User: The target is a response regulator receiver protein from Thermosphaera aggregans: MVGNNIIVVTVGKGWVSSLASSEKLLVYDMDSRKILAEIPSPGINIDVLEDLLDEYDASILVSTSIPEESILAIEEGGVKIHIVKPVKLEEFLENL

The starting binder is a nanobody: QVQLVESGGGSVQAGGSLRLSCAASGSISDLPEVGWFRQAPGKEREGVAALIIIFRRPYYADSVKGRFTVSLDNAKNTVYLQMNSLKPEDTALYYCAAALAADLEEILPEDYDYWGQGTQVTVSA

Predicted starting complex, target first:
């Protein structure tokens, strides 16, 4: 019911970015089409990332790249990874 | 490595319908994007339709909008291209392709990493 519609996007300089170089995590509710939060990115600090994803009940993590050593941990937490080409954040959100 | 196999091509009269299938060797639901392309004799390969898998978000070339539908069947591990109201200009070799990073705007061959062998669609007047 809840949480299937929450995505988290790794963002830097107004673009969807890699996890490693991200400045912020954008928490977005696909049902309401609203930004719920903008959080300083933990980067590849997986323990912090997992806690944040769990806090918002996120189902999908969107990024241009995720280090291979981080993928398993993220997916074991029940979060699906979606890889996109670099794109402006506004453009990505408008095309959801 | 992903292997893709198309099927469902054939000959049909104008106004008819065909459904193409794209089966993947691995889990198709794990791919960011699957696309359909076509190439007619003497023309460049062009994008027809694509599906961003995780969001089930389709994109279509203007020439096929309203006539073609791309869809995913997870249980059969297959992406379909339903082609309705076929025209002679739809005659082409149709390819299924997969991309390891999704693109939100255009269906360009250079953005796709894995390709099937193609299946022929022929539409007679």
């Amino acid at each position: 019911m809840v949480g299937n519609n929450i995505i988290v996007v790794t963002v830097g300089k107004g673009w969807v970015s890699s996890l490693a170089s991200s400045e912020k995590l954008l928490v977005y509710d696909m049902d309401s089409r609203k930004i719920l939060a903008e959080i300083p990115s933990p980067g590849i600090n997986i323990d912090v990332l997992e806690d944040l994803l769990d806090e918002y009940d996120a189902s999908i993590l969107v990024s241009t790249s995720i280090p291979e050593e981080s993928i398993l941990a993220i997916e074991e937490g029940g979060v699906k990874i979606h890889i996109v080409k670099p794109v402006k954040l506004e453009e990505f959100l408008e095309n959801l | 490595q992903v292997q893709l196999v198309e099927s469902g091509g054939g000959s049909v009269q104008a106004g008819g319908s065909l459904r193409l299938s794209c089966a993947a060797s691995g889990s198709i639901s794990d791919l960011p994007e699957v696309g359909w392309f076509r190439q007619a004799p003497g023309k460049e390969r062009e994008g027809v339709a694509a599906l961003i898998i995780i969001f089930r978000r389709p994109y279509y070339a203007d020439s096929v909008k309203g006539r073609f539908t791309v869809s995913l069947d997870n249980a059969k591990n297959t992406v379909y291209l339903q082609m309705n109201s076929l025209k002679p200009e739809d005659t082409a070799l149709y390819y299924c392709a997969a991309a390891l990073a999704a693109d939100l705007e255009e269906i360009l061959p250079e953005d796709y990493d894995y390709w099937g062998q193609g299946t022929q669609v022929t539409v007679s007047a």

Where do they meet?

Advisor: Numbering each chain sequentially, the site comprises target strand residues I60, K80 and H82 to V84, helix residues E91, F92 and N95, and loop residues M30, K85, V87 and L96. The nanobody reaches it with CDR2 and CDR3. All structures and outcomes here are likely but unverified model predictions, not measurements.

User: What do I54V and F55Y do together? In CDR2, I54 rests on target I60, K80 and H82, and F55 on target M30, I60, H82 and L96.

Advisor: The mutant is predicted to be severely damaging. It has no reliable pose, and the effects of the two substitutions cannot be separated.

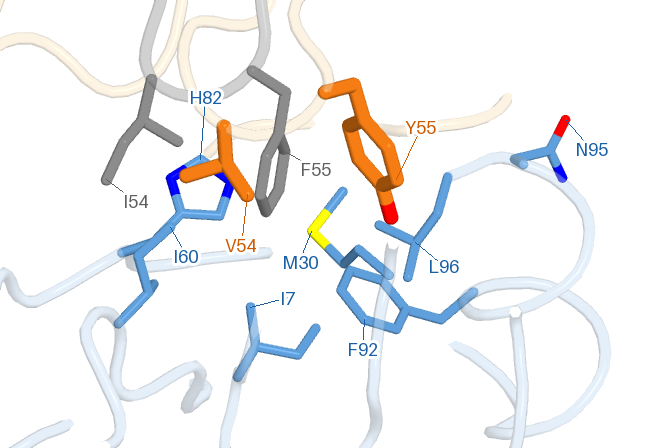
I54V and F55Y overlaid on the parent pose near target I60, H82 and L96, with old side chains gray, new ones orange and target residues blue. Only one of the repeated predictions is pictured each time, with dashes for its possible hydrogen bonds; the discussion ignores those that don't recur across predictions.

User: What about L100A in CDR3, where the leucine grazes target I83?

Advisor: It is predicted to be neutral, and the parent sequence stays. Alanine grazes I83 too, so the larger side chain probably adds little.

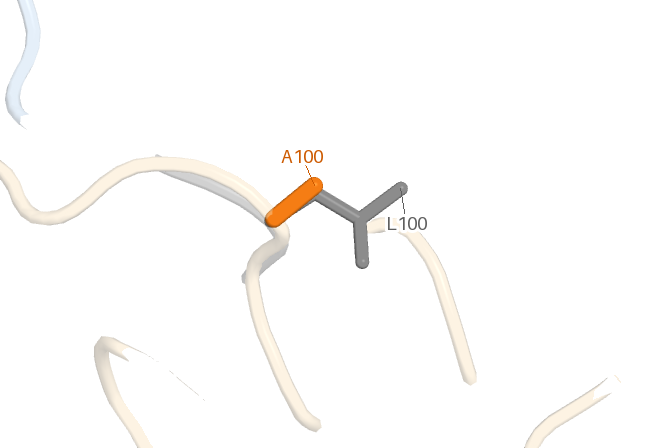
L100A, with no target residue close enough to draw.

User: Next door, A101 sits against target V84. How does A101L fare?

Advisor: It is computed to be strongly unfavorable. The model cannot place the binder with confidence, perhaps because leucine needs more room than this spot offers.

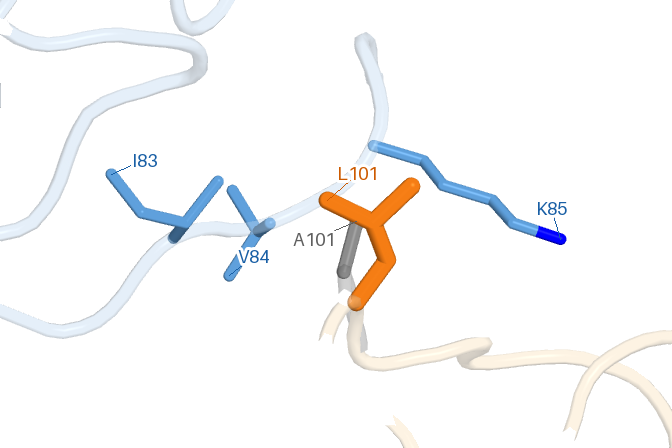
A101L beside target I83, V84 and K85.

User: And I54S, at the isoleucine touching target I60, K80 and H82?

Advisor: This mutant is inferior by the score. Serine hydrogen-bonds to H82 but loses the other two partners, suggesting that a polar bond does not repay the lost nonpolar packing.

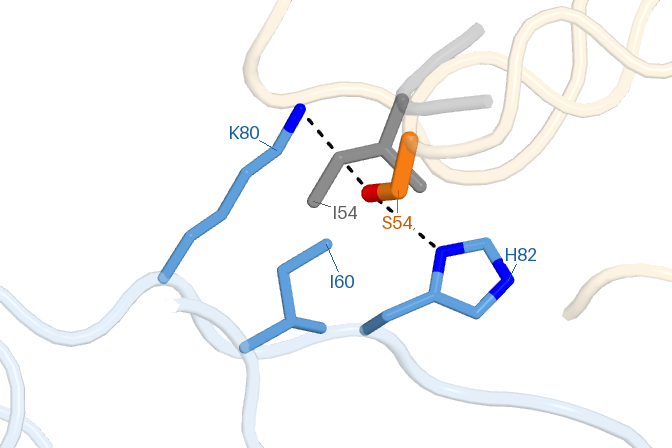
I54S with target I60, K80 and H82.

User: What if A101N replaces the alanine facing target V84?

Advisor: The substitution is predicted to be highly deleterious. No dependable pose emerges. Since both leucine and asparagine fare badly, size is the likely problem.

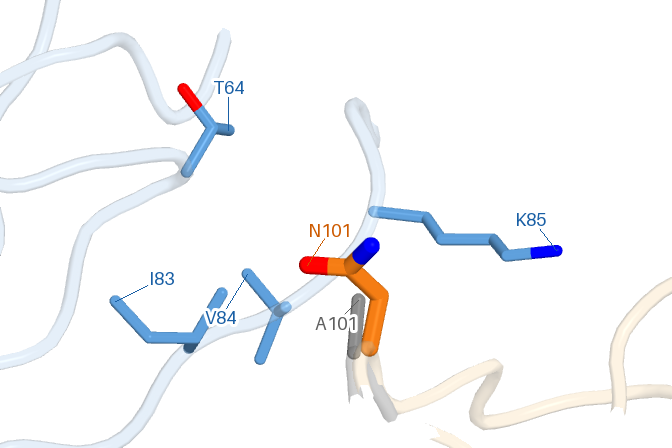
A101N overlaid on the parent pose near target I83, V84 and K85.

User: Y59 in CDR2 only brushes target N95. What does Y59R do?

Advisor: It is predicted to be beneficial and joins the parent sequence. Arginine makes no lasting target contact, while binder F55 trades target I60 for F92. The contacts do not clearly explain the gain.

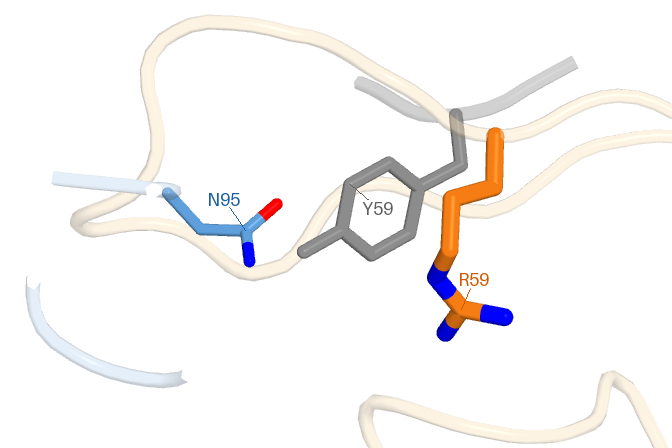
Y59R near target N95.

User: I54 now lies against target H82, F92 and L96. How about I54L?

Advisor: That mutant is far inferior by the score. Leucine touches target I60 and H82 instead. It matches isoleucine in size, so its different branching may fit poorly.

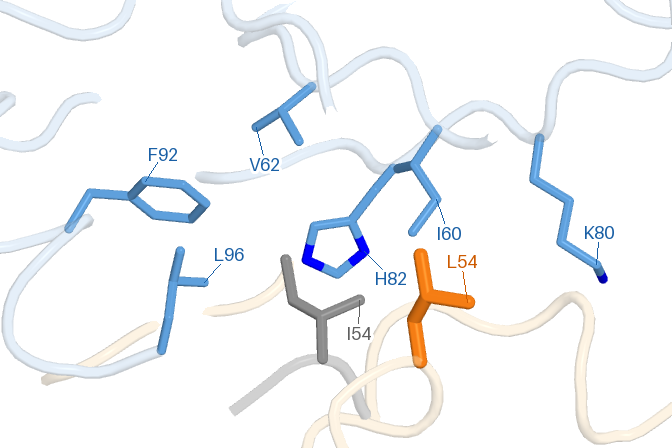
I54L among target I60, H82, F92 and L96.

User: Consider A102P with D111K in CDR3. A102 touches target V84 and forms backbone hydrogen bonds with target I83 and K85, while D111 makes a salt bridge to K85.

Advisor: Together they are computed to be very unfavorable. The pose becomes uncertain. Proline has no backbone NH to donate, and lysine would repel K85, so either could be responsible.

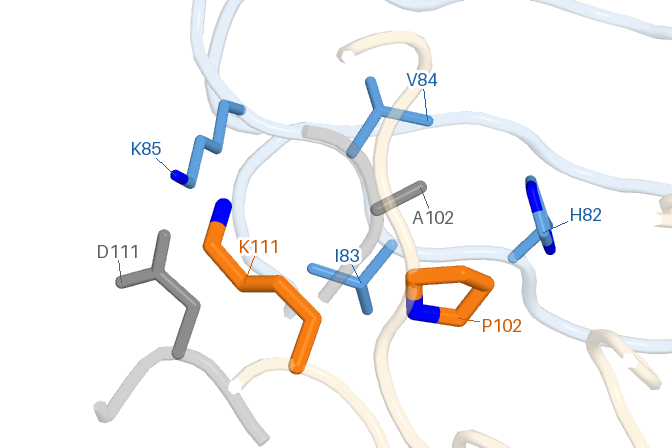
A102P and D111K near target I83, V84 and K85.

User: What does I54V do alone, with the isoleucine on target H82, F92 and L96?

Advisor: It is predicted to be tolerated, with no real gain, so I54 stays. Valine contacts target I60, K80 and H82. Like isoleucine it is nonpolar and beta-branched, which may be what matters. This casts suspicion on F55Y in the earlier pair, although the parent sequence differs.

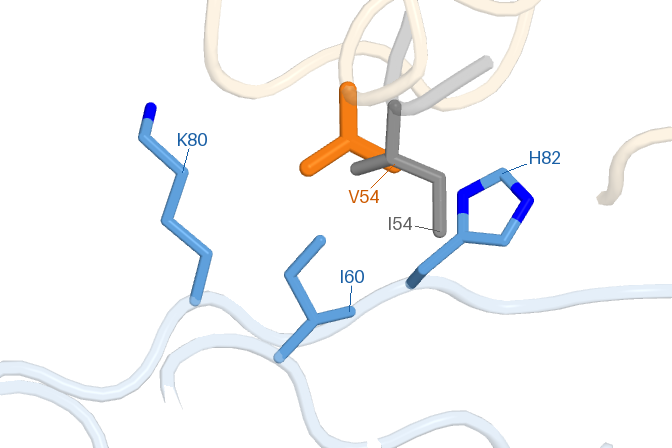
I54V with target I60, K80 and H82, the old binder overlaid on the new pose.

User: F55 presses against target F92, N95 and L96. What happens with F55T?

Advisor: The effect is predicted to be severely damaging. No convincing complex forms, probably because a small polar residue cannot cover this largely hydrophobic patch.

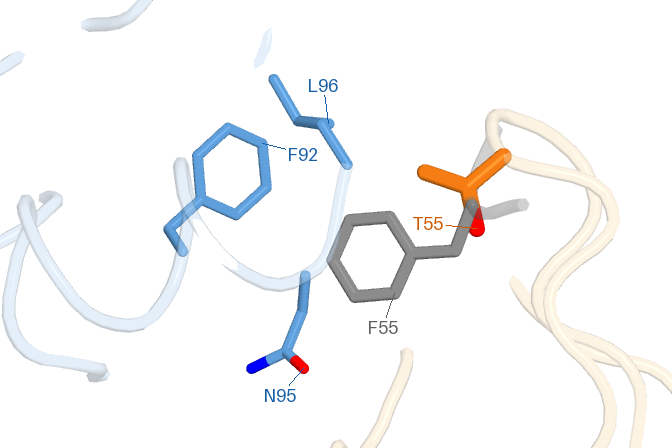
F55T facing target F92, N95 and L96.

User: And F55Q with A102W? F55 has those same partners, and A102 touches target V84 and pairs with the backbone of target I83 and K85.

Advisor: By the score, this mutant is greatly inferior. Its placement is unreliable. Glutamine removes the ring and tryptophan may crowd the backbone pairing, but neither effect is isolated.

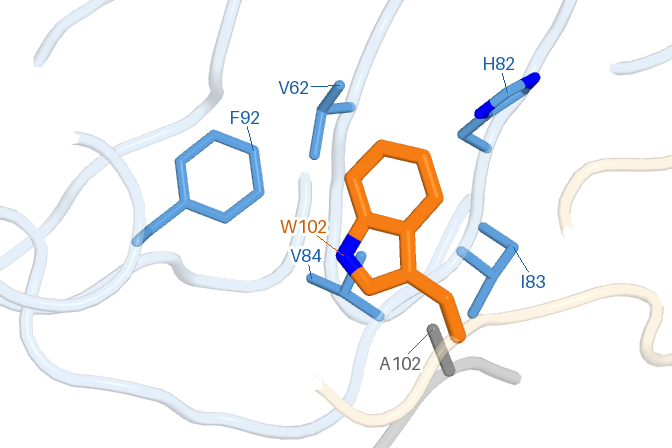
A102W near target H82, I83 and V84.

User: Binder I52 skims target H82, and L104 leans on target E91. What about I52G plus L104D?

Advisor: The pair is predicted to be strongly deleterious. The model settles on no trustworthy pose. Aspartate could repel E91, or glycine could loosen CDR2.

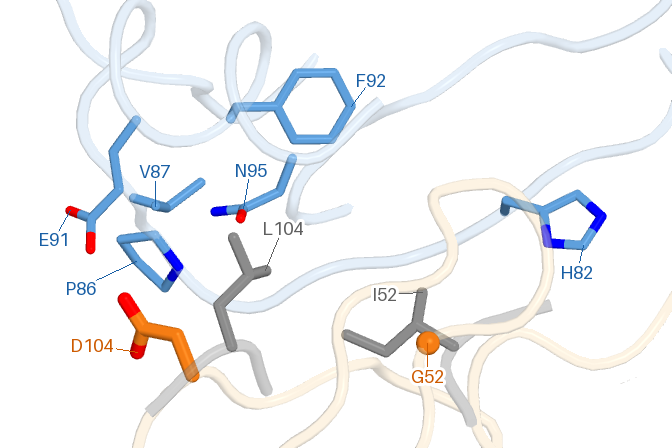
I52G and L104D near target H82, E91 and F92.

User: D103 in CDR3 rests on target K85 and forms a salt bridge with it. How does D103G fare?

Advisor: It is computed to be favorable and enters the parent sequence. Glycine hardly reaches K85, but binder E105 takes up a salt bridge there and no longer sits near the like charge of target E91. A more flexible loop may allow that rearrangement.

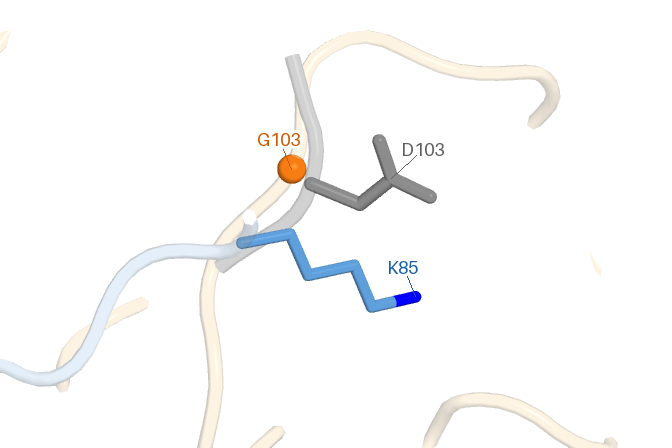
D103G beside target K85.

User: What about F55I, at the ring lying on target F92, N95 and L96?

Advisor: It is predicted to be highly damaging. The binder has no well-defined pose, so hydrophobicity alone seems insufficient without the flat ring.

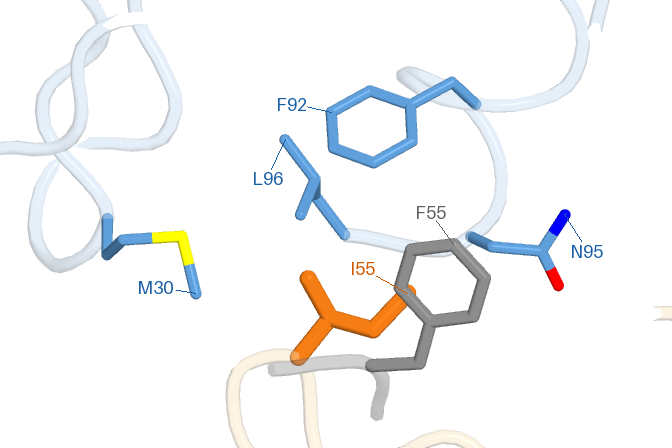
F55I overlaid on the parent pose near target M30, F92, N95 and L96.

User: Take S29R with F55Y. In CDR1, S29 hydrogen-bonds to target K80 and, through a backbone bond, to target H82. F55 still covers target F92, N95 and L96.

Advisor: The mutant is far inferior by the score. Arginine only just reaches K80, tyrosine keeps F92 and L96, and the salt bridge from binder E105 disappears. A positive charge beside lysine or a hydroxyl on a nonpolar patch could each be costly.

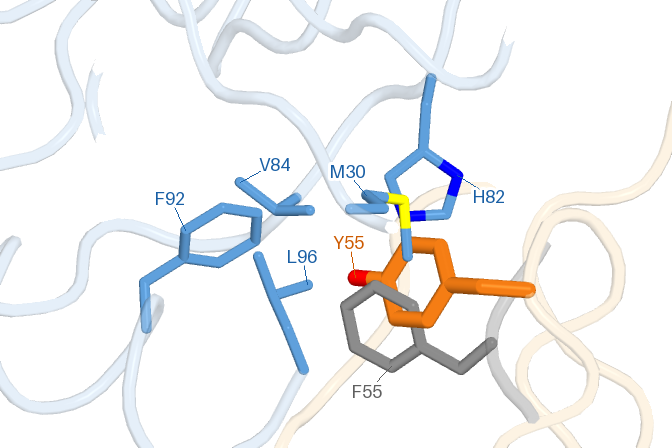
F55Y near target M30, F92 and L96, the old binder overlaid on the new pose.

User: I53 in CDR2 contacts target H82. What does I53N do?

Advisor: The substitution is predicted to be neutral and is not kept. Asparagine also lies against H82, so this contact apparently need not be hydrophobic.

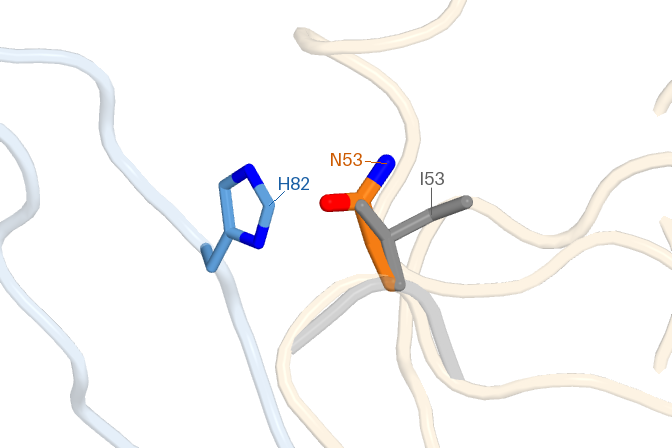
I53N against target H82.

User: How about S29E with E105G? S29 bonds to target K80 and H82, and E105 touches target K85 and forms a salt bridge with it.

Advisor: The combination is predicted to be advantageous, and both join the parent sequence. Glutamate forms a salt bridge with K80, while glycine has no stable contact. The pose shifts, bringing binder I54 onto target I60 and K80, and binder F55 onto target M30. The new charge pair may help, but neither substitution can take sole credit.

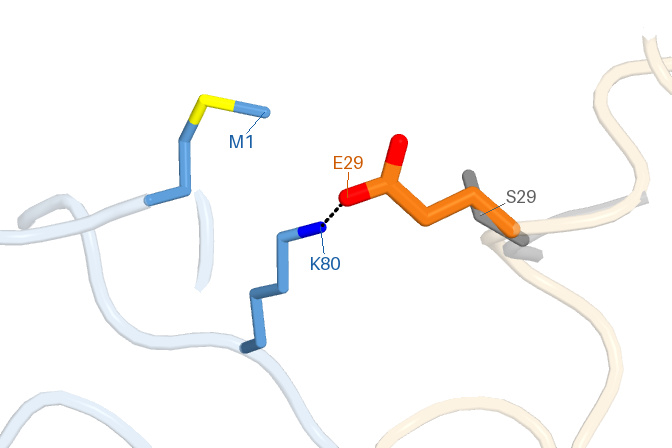
S29E near target M1 and K80, the old binder overlaid on the new pose.

User: And R57L with L104R? Binder R57 lies along target N95 and hydrogen-bonds to its side chain and backbone, while L104 touches target E91 and N95.

Advisor: They are computed to be unfavorable, so the parent sequence stands. Leucine makes only faint contact with target N95 and L96, while the new arginine rests on target F92 and bonds to its backbone. Losing the bonds to N95 may be the cost, though the substitutions are not tested separately.

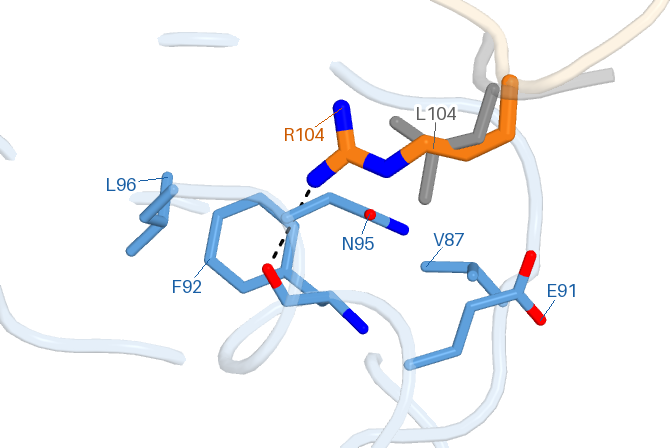
L104R among target E91, F92 and N95.

User: Which design is best overall?

Advisor: The one carrying S29E, Y59R, D103G and E105G is far superior to the start by the score, and its predicted interface is confident.

Its sequence is: QVQLVESGGGSVQAGGSLRLSCAASGSIEDLPEVGWFRQAPGKEREGVAALIIIFRRPRYADSVKGRFTVSLDNAKNTVYLQMNSLKPEDTALYYCAAALAAGLGEILPEDYDYWGQGTQVTVSA

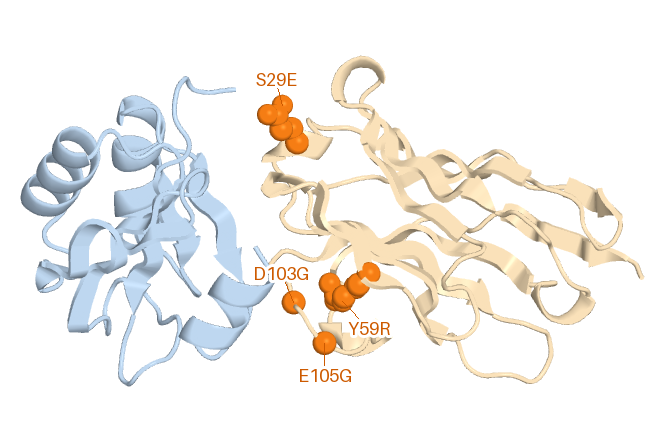
The final complex, with the target pale blue, the binder pale orange and the changed side chains as orange spheres.

User: What does this target want from a binder?

Advisor: The predictions favor a nonpolar CDR2 core, with phenylalanine at binder position 55 against target M30, I60, H82 and L96, and isoleucine or valine at 54. In CDR3, they favor a small residue at 101 against target V84, beside A102 pairing with the backbone of target I83 and K85.

Around this core, the best design sets binder E29 against target K80, D111 against K85, R57 against N95, and L104 against E91 and N95, though none of these is tested alone. Glycine is favored at binder 103 and fits at 105 alongside E29, so not every salt bridge is worth keeping. Arginine is favored at 59 for unclear reasons, and 53 and 100 each tolerate a change.

The predictions argue against replacing F55, enlarging A101, or putting serine or leucine at 54. Less certainly, they also argue against proline or tryptophan at 102 and like charges facing target K80, K85 or E91.